Q: The target is a PEGA domain-containing protein from Halomonas.

Target sequence: MDQYLKVVFPTRRLVWIDGVAAAWTNRVFQVETGHHIVTLGPSMKNFEPDHFDLHVTGTLPTAPLIIEFTRRDTDA

Starting nanobody, numbered sequentially rather than by an antibody scheme: QVQLVESGGGSVQAGGSLRLSCAASGYVSRILVMGWFRQAPGKEREGVAALITGTGLTYYADSVKGRFTVSLDNAKNTVYLQMNSLKPEDTALYYCAALDPDSEGDDYDKDYTYWGQGTQVTVSA

Co-folded model of the target and the binder:
Amino acid sequence: MDQYLKVVFPTRRLVWIDGVAAAWTNRVFQVETGHHIVTLGPSMKNFEPDHFDLHVTGTLPTAPLIIEFTRRDTDA
Amino acid sequence: QVQLVESGGGSVQAGGSLRLSCAASGYVSRILVMGWFRQAPGKEREGVAALITGTGLTYYADSVKGRFTVSLDNAKNTVYLQMNSLKPEDTALYYCAALDPDSEGDDYDKDYTYWGQGTQVTVSA
């Protein structure tokens, strides 16, 4: 059963779903119902939290689950 | 490292079509995204189209949606840009670009790891 997720970040970058680069930030995309580990990648770790551990259910294309990664300074 | 070689550029009249090719060679197994950029004289380089290599999910700039199609031939490690209904405003030097996990930027409208030399597309009125 397909669910709908949107991952928010200030720039367009890859979204990693269960270890696979599978989507773009700031766009609604489909995932299967159930457990997903979501992150913005193994590289350029200028975001927090490190990942989301989600159970995705009960979503619609017009009412996706929305999660947000915060951009942080990596130059320090 | 990865080398990218573009081909297929040329001159056409408005309304015409061209197909660009970008052959990737070298350490291609780590490439996550292949994409096309263009730069017209006196303008900033802009993203045109991109494709996530593992899933086939595509991205298009609004100015080219419905006219351009990006596709990938995995067997040849070659990405294509089919350009239809070309306009004089599409005149530019077109670049192929590739992103791997070692990218130093967080903005994938511009921060790609490898770049081709470019192929010229000229669309006359």

A: All structures and outcomes here are computed, with each mutation's effect inferred from a predicted interface rather than measured.

Q: In the binder's CDR3, D107 rests against the target's T11. What does D107G do?

A: It is predicted to diminish binding, and the mutant cannot be placed reliably. Glycine removes the side chain that met T11 and may loosen the loop.

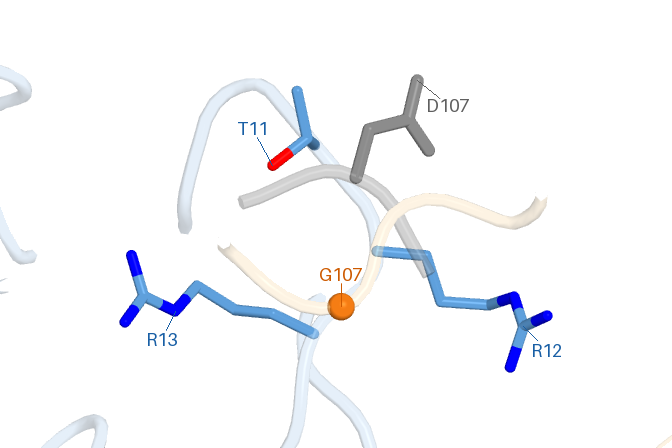
D107G near the target's T11, R12 and R13, overlaid on the earlier pose, with the old side chain gray, the new orange and target residues blue. Dashes in these pictures mark polar contacts in a single prediction; the text follows the consensus of the predictions, so the two can differ.

Q: What about L32I with Y108F? L32 in CDR1 touches the target's L14 and W16, while Y108 in CDR3 bonds to R12 and lies against R13, L14 and W24.

A: Predicted binding hardly changes, so the starting design stays. I32 keeps both partners, and F108 retains the backbone bond to R12 and contact with W24. The tyrosine hydroxyl appears dispensable.

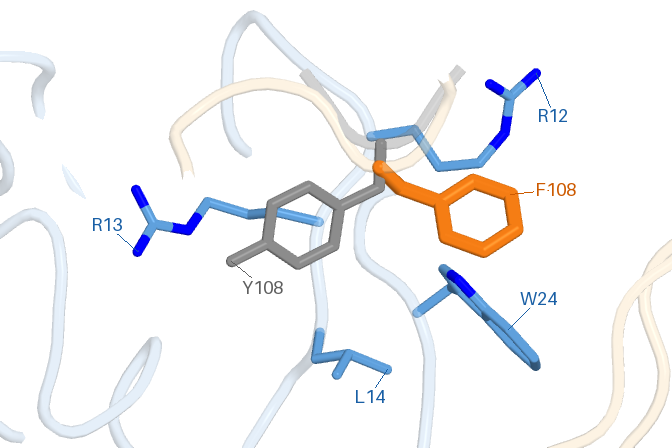
Y108F beside the target's R12, R13, L14 and W24.

Q: And L57D with P101K? L57 in CDR2 covers the target's A23 and W24, and the backbone of P101 in CDR3 bonds to S43.

A: The pair leaves predicted binding about level and is not kept. The pose is uncertain, so this says little about whether either site accepts a charge.

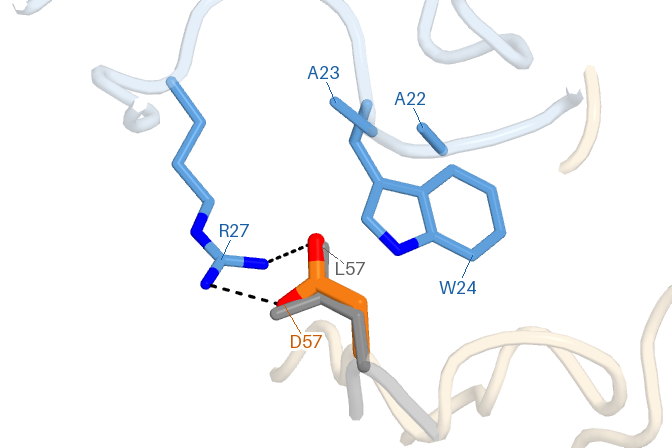
L57D near the target's A22, A23, W24 and R27.

Q: Y59 in CDR2 leans on the target's R12 and W24, and G105 in CDR3 grazes M44. How do Y59R and G105Q fare?

A: Together they are predicted to diminish binding. No dependable pose emerges, though a positive charge near the target's R12 could be unfavorable.

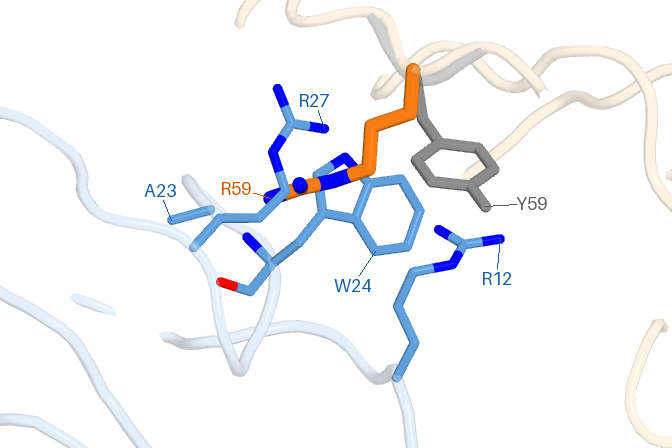
Y59R overlaid on the earlier pose, near the target's R12, W24 and R27.

Q: Suppose L32V, D106G and Y108W come together. Besides the contacts of L32 and Y108, this involves D106 in CDR3, which bonds to the target's T11 and N46 and forms a salt bridge with R71.

A: A large boost in binding is predicted, making this the best design so far. V32 now meets the target's A21, G106 pairs backbone to backbone with L14, and W108 lies against R12 and W24 while keeping the R12 backbone bond. Glycine may let the loop settle around the broader ring, but this mutant cannot apportion credit.

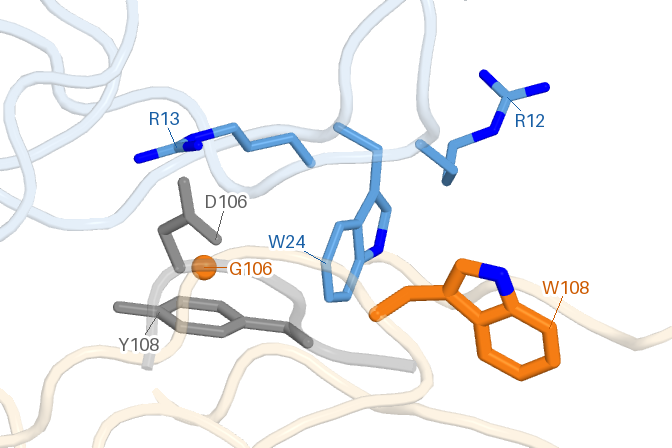
D106G and Y108W by the target's R12, R13 and W24, with the old binder overlaid on the new pose.

Q: On that design, L57 touches the target's A23, Y59 touches R12, W24 and R27, and P101 touches W16. What of L57I, Y59D and P101I?

A: They are predicted to diminish binding and are dropped. D59 forms salt bridges with both target arginines, but I57 only brushes A22 and W24, and I101 leaves W16. The lost nonpolar contact may outweigh charge pairs exposed to water.

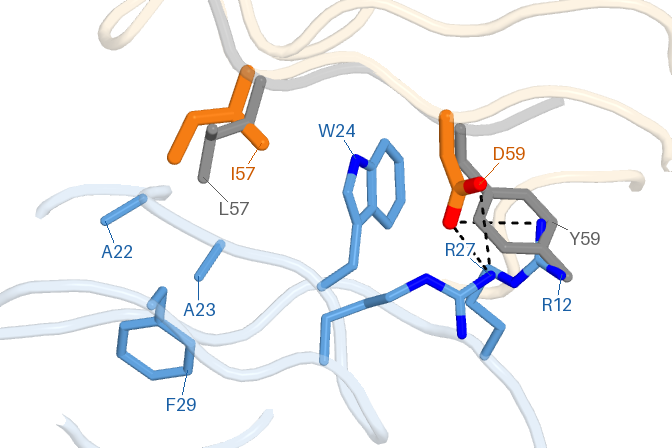
Y59D and L57I among the target's R12, A22, A23, W24, R27 and F29.

Q: L99 in CDR3 just reaches the target's L14. What happens with L99N?

A: It is predicted to boost binding and is carried forward. N99 has no lasting target contact, and the binder's G106 loses its bond to L14, so the contacts do not explain the gain.

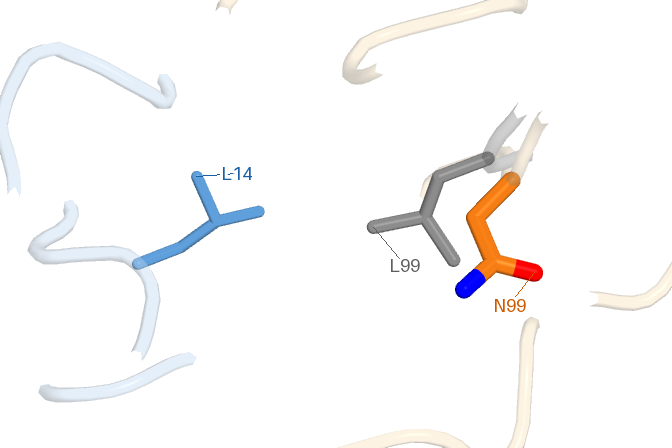
L99N near the target's L14.

Q: The binder's G105 skims the target's M44, and G106 skims R13, L14 and M44. What about G105Y with G106S?

A: This mutant is predicted to diminish binding. Y105 reaches R13 and L14, and S106 meets T11 and M44, but the binder's V32 and I52 lose contact with W16 and A21. Filling out the glycines may shift the neighboring loops.

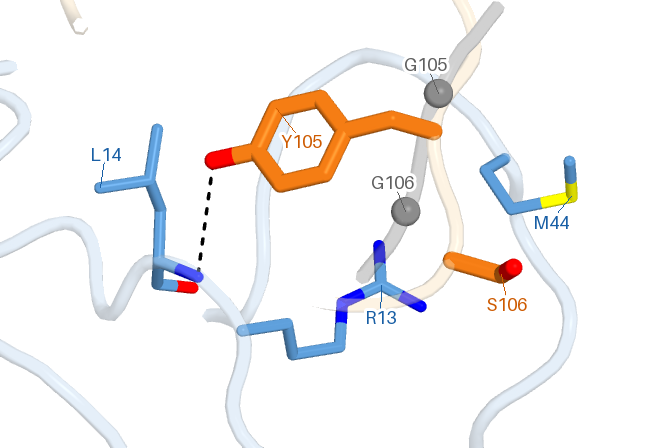
G105Y and G106S by the target's R13, L14 and M44.

Q: What if Y59M, at the site touching the target's R12, W24 and R27, is paired with N99L, reverting a residue with no lasting contact?

A: The prediction is a boost in binding, and both are kept. M59 holds the same three partners, L99 again grazes L14, and the binder's Y60 backbone gains a bond to R12. Only M59 distinguishes this mutant from the earlier best design with L99, so flexible methionine probably fits here better than tyrosine.

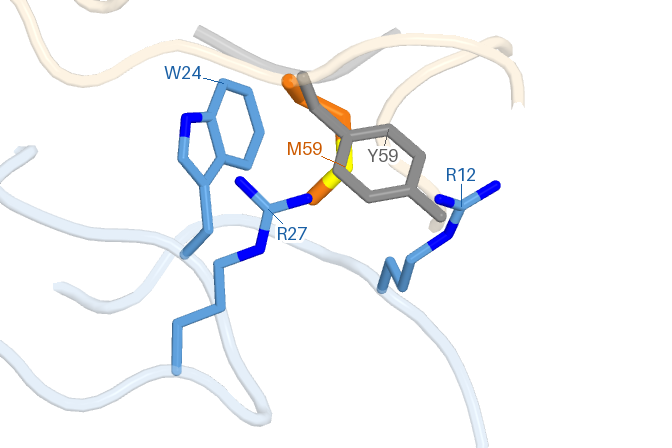
Y59M among the target's R12, W24 and R27.

Q: How about L57F, T58I and G105P? L57 touches the target's A23 and bonds through its backbone to W24, T58's backbone bonds to R27, and G105 brushes M44.

A: Binding is predicted to stay much the same, and none is kept. F57 adds contact with the target's F29, both backbone bonds survive, and P105 still brushes M44. Lost bonds from the binder's Y60 and D107 may offset the gain.

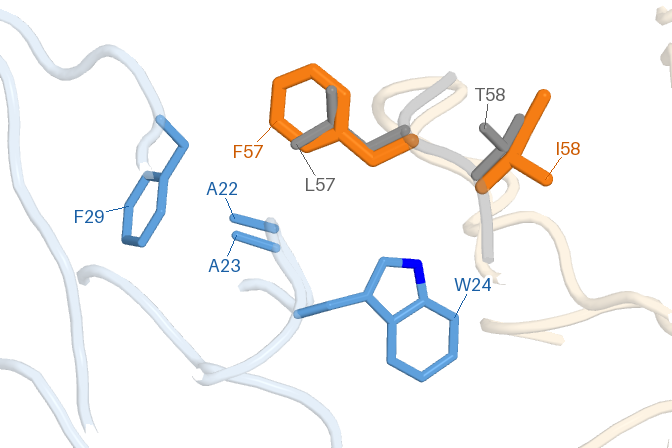
L57F and T58I near the target's A22, A23, W24 and F29.

Q: P101 sits against the target's W16, and D107 hydrogen-bonds to T11. What do P101I and D107E do?

A: They make no appreciable difference to predicted binding and are set aside. Both preserve those contacts, and the longer E107 adds a salt bridge to the target's R13, apparently without net benefit.

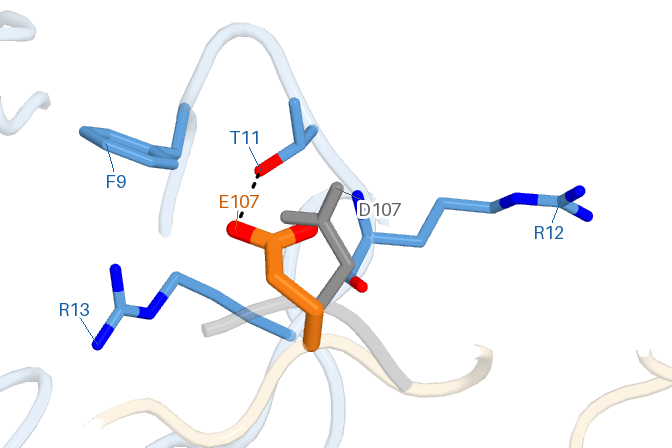
D107E by the target's F9, T11, R12 and R13.

Q: W108 lies against the target's R12 and W24 and bonds to R12's backbone. What about W108Y alone?

A: It is predicted to diminish binding sharply. Tyrosine keeps the same partners, although the binder's T58 loses its bond to R27. Tryptophan's larger ring likely covers the arginine and aromatic surface more fully, which suggests it contributed to the earlier triple mutant's gain.

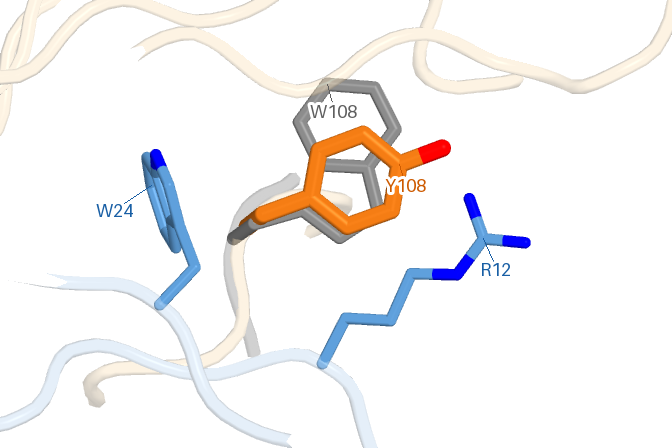
W108Y against the target's R12 and W24.

Q: V33 in CDR1 touches the target's L14 and W24, and L57 touches A23. How does V33T with L57Q turn out?

A: Diminished binding is predicted. T33 loses L14, and Q57 loses A23 while keeping its backbone bond to W24. Polar groups may suit this hydrophobic patch poorly, though either mutation could be responsible.

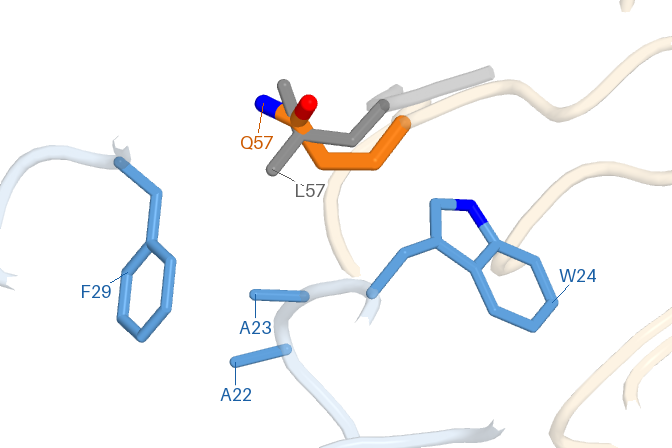
L57Q near the target's A22, A23, W24 and F29.

Q: Consider T55V, M59W and D107E. T55 in CDR2 bonds to the target's A22 backbone, M59 touches R12, W24 and R27, and D107 bonds to T11.

A: These are predicted to diminish binding greatly, and the pose becomes unreliable. D107E was tolerated earlier, so suspicion falls on valine's missing hydroxyl or tryptophan's bulk.

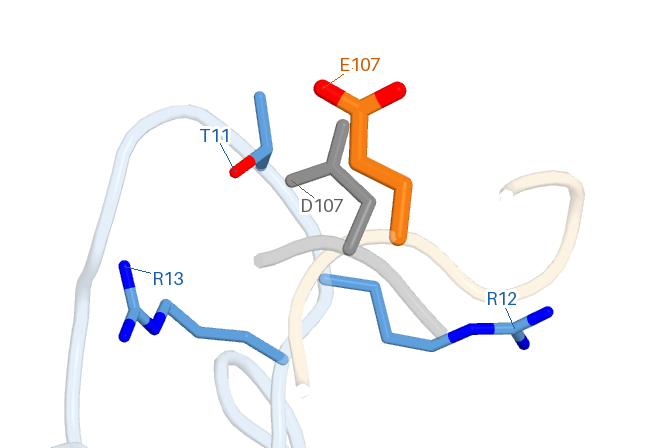
D107E near the target's T11, R12 and R13.

Q: And M59W, at that same site, with V32H, where valine touches the target's A21?

A: Again a steep fall in binding is predicted, with no trustworthy pose. The shared M59W suggests crowding near the target's R12 and W24, but histidine may also fit badly.

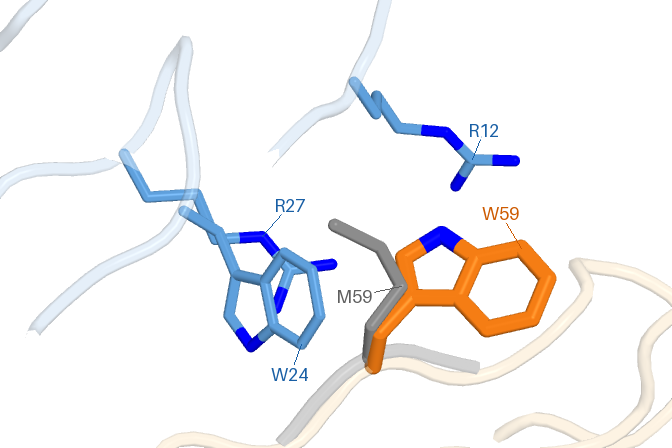
M59W overlaid on the earlier pose, by the target's R12, W24 and R27.

Q: T58 in CDR2 bonds through its backbone to the target's R27. What does T58Y do?

A: It is predicted to diminish binding. The backbone now bonds to W24 instead, so the ring may displace this stretch without adding contacts of its own.

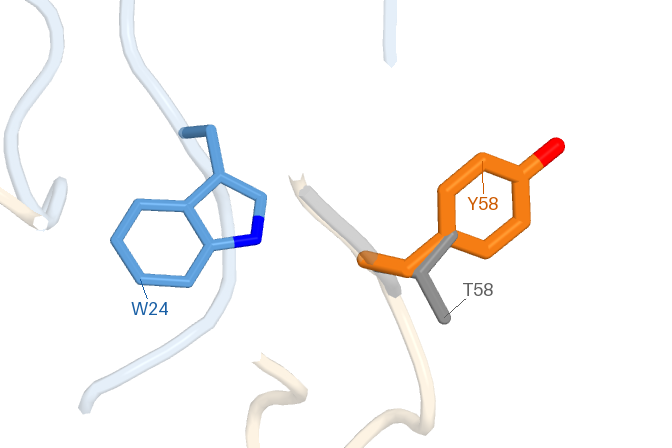
T58Y beside the target's W24.

Q: What about L57Y, where leucine meets the target's A23 and W24, with D111G, at a CDR3 position making no lasting contact?

A: The pair is predicted to boost binding and becomes the best design so far. Y57 keeps its partners, reaches the target's F29 and hydrogen-bonds to the backbone of Q30. Phenylalanine lacked that bond, so the hydroxyl may matter, although G111, still without lasting contact, could help by reshaping CDR3.

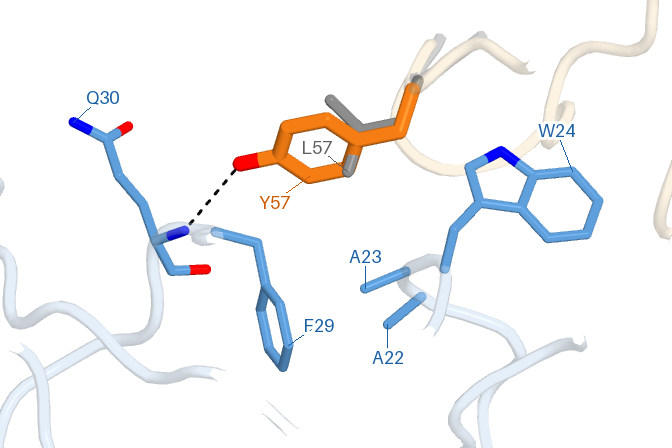
L57Y among the target's A22, A23, W24, F29 and Q30.

Q: I52 in CDR2 touches the target's L14, A22, A23 and W24, while P101 touches W16 and bonds to S43. How do I52P and P101M fare?

A: They are predicted to diminish binding severely, leaving the pose unresolved. Other replacements at 101 were tolerated in some mutants, so proline distorting the central position 52 is the likelier cause.

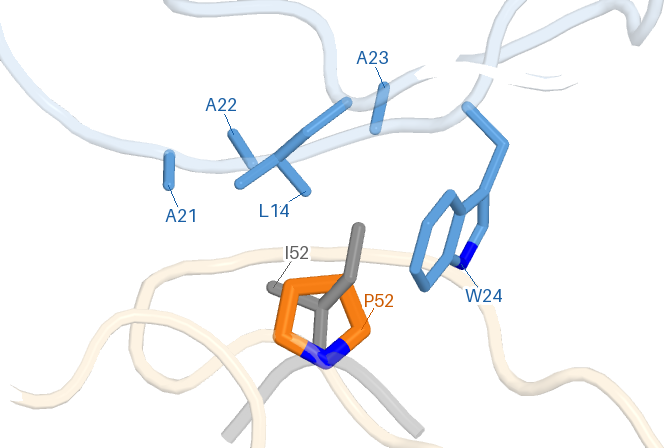
I52P near the target's L14, A21, A22, A23 and W24.

Q: And Y57D, T58S and D107E? Y57 engages the target's A23, W24, F29 and Q30, T58's backbone bonds to W24 and R27, and D107 grazes T11, R12 and R13.

A: This combination is predicted to diminish binding. D57 retains only W24, S58 bonds only to R27, and E107 meets T11 and M44. Losing the ring's reach across A23, F29 and Q30 plausibly costs most.

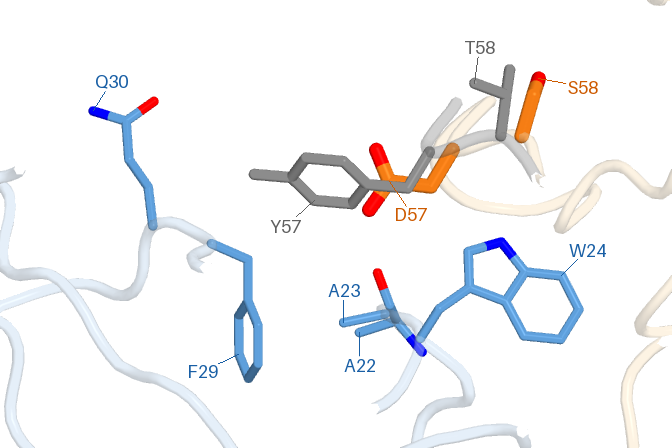
Y57D and T58S near the target's A22, A23, W24, F29 and Q30.

Q: Which design is best overall?

A: The one carrying L32V, L57Y, Y59M, D106G, Y108W and D111G. It is predicted to bind far better than the start, with a confidently modelled interface.

Final sequence: QVQLVESGGGSVQAGGSLRLSCAASGYVSRIVVMGWFRQAPGKEREGVAALITGTGYTMYADSVKGRFTVSLDNAKNTVYLQMNSLKPEDTALYYCAALDPDSEGGDWDKGYTYWGQGTQVTVSA

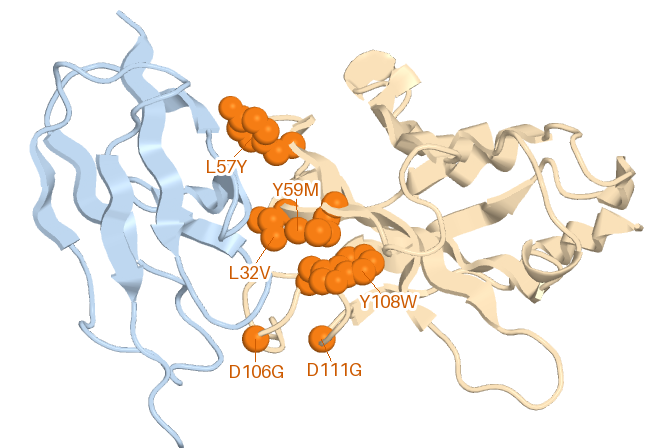
The final complex, with the target pale blue, the binder pale orange and side chains that differ from the start as orange spheres.

Q: What does this target want from a binder?

A: The predictions favor hydrophobic cover around the target's L14 and W24, from the binder's V33, A50, I52, M59 and W108. The clearest preferences are tryptophan at 108 and flexible methionine at 59, both also lying against the target's R12.

Around that core, the favored design has small V32 at the target's A21, T55's hydroxyl on the A22 backbone, Y57 reaching F29 and Q30, and compact T58 making backbone bonds. In CDR3, P101 meets the target's W16, and G106 may supply useful flexibility.

The predictions argue against a smaller ring at 108, tyrosine at 58 and glycine at 107. Less certainly, because the mutations came in combinations, they disfavor tryptophan or a charge at 59, proline at 52 and polar replacements that give up hydrophobic contact. Extra salt bridges to the target's arginines did not bring a predicted gain in the mutants with D59 or E107.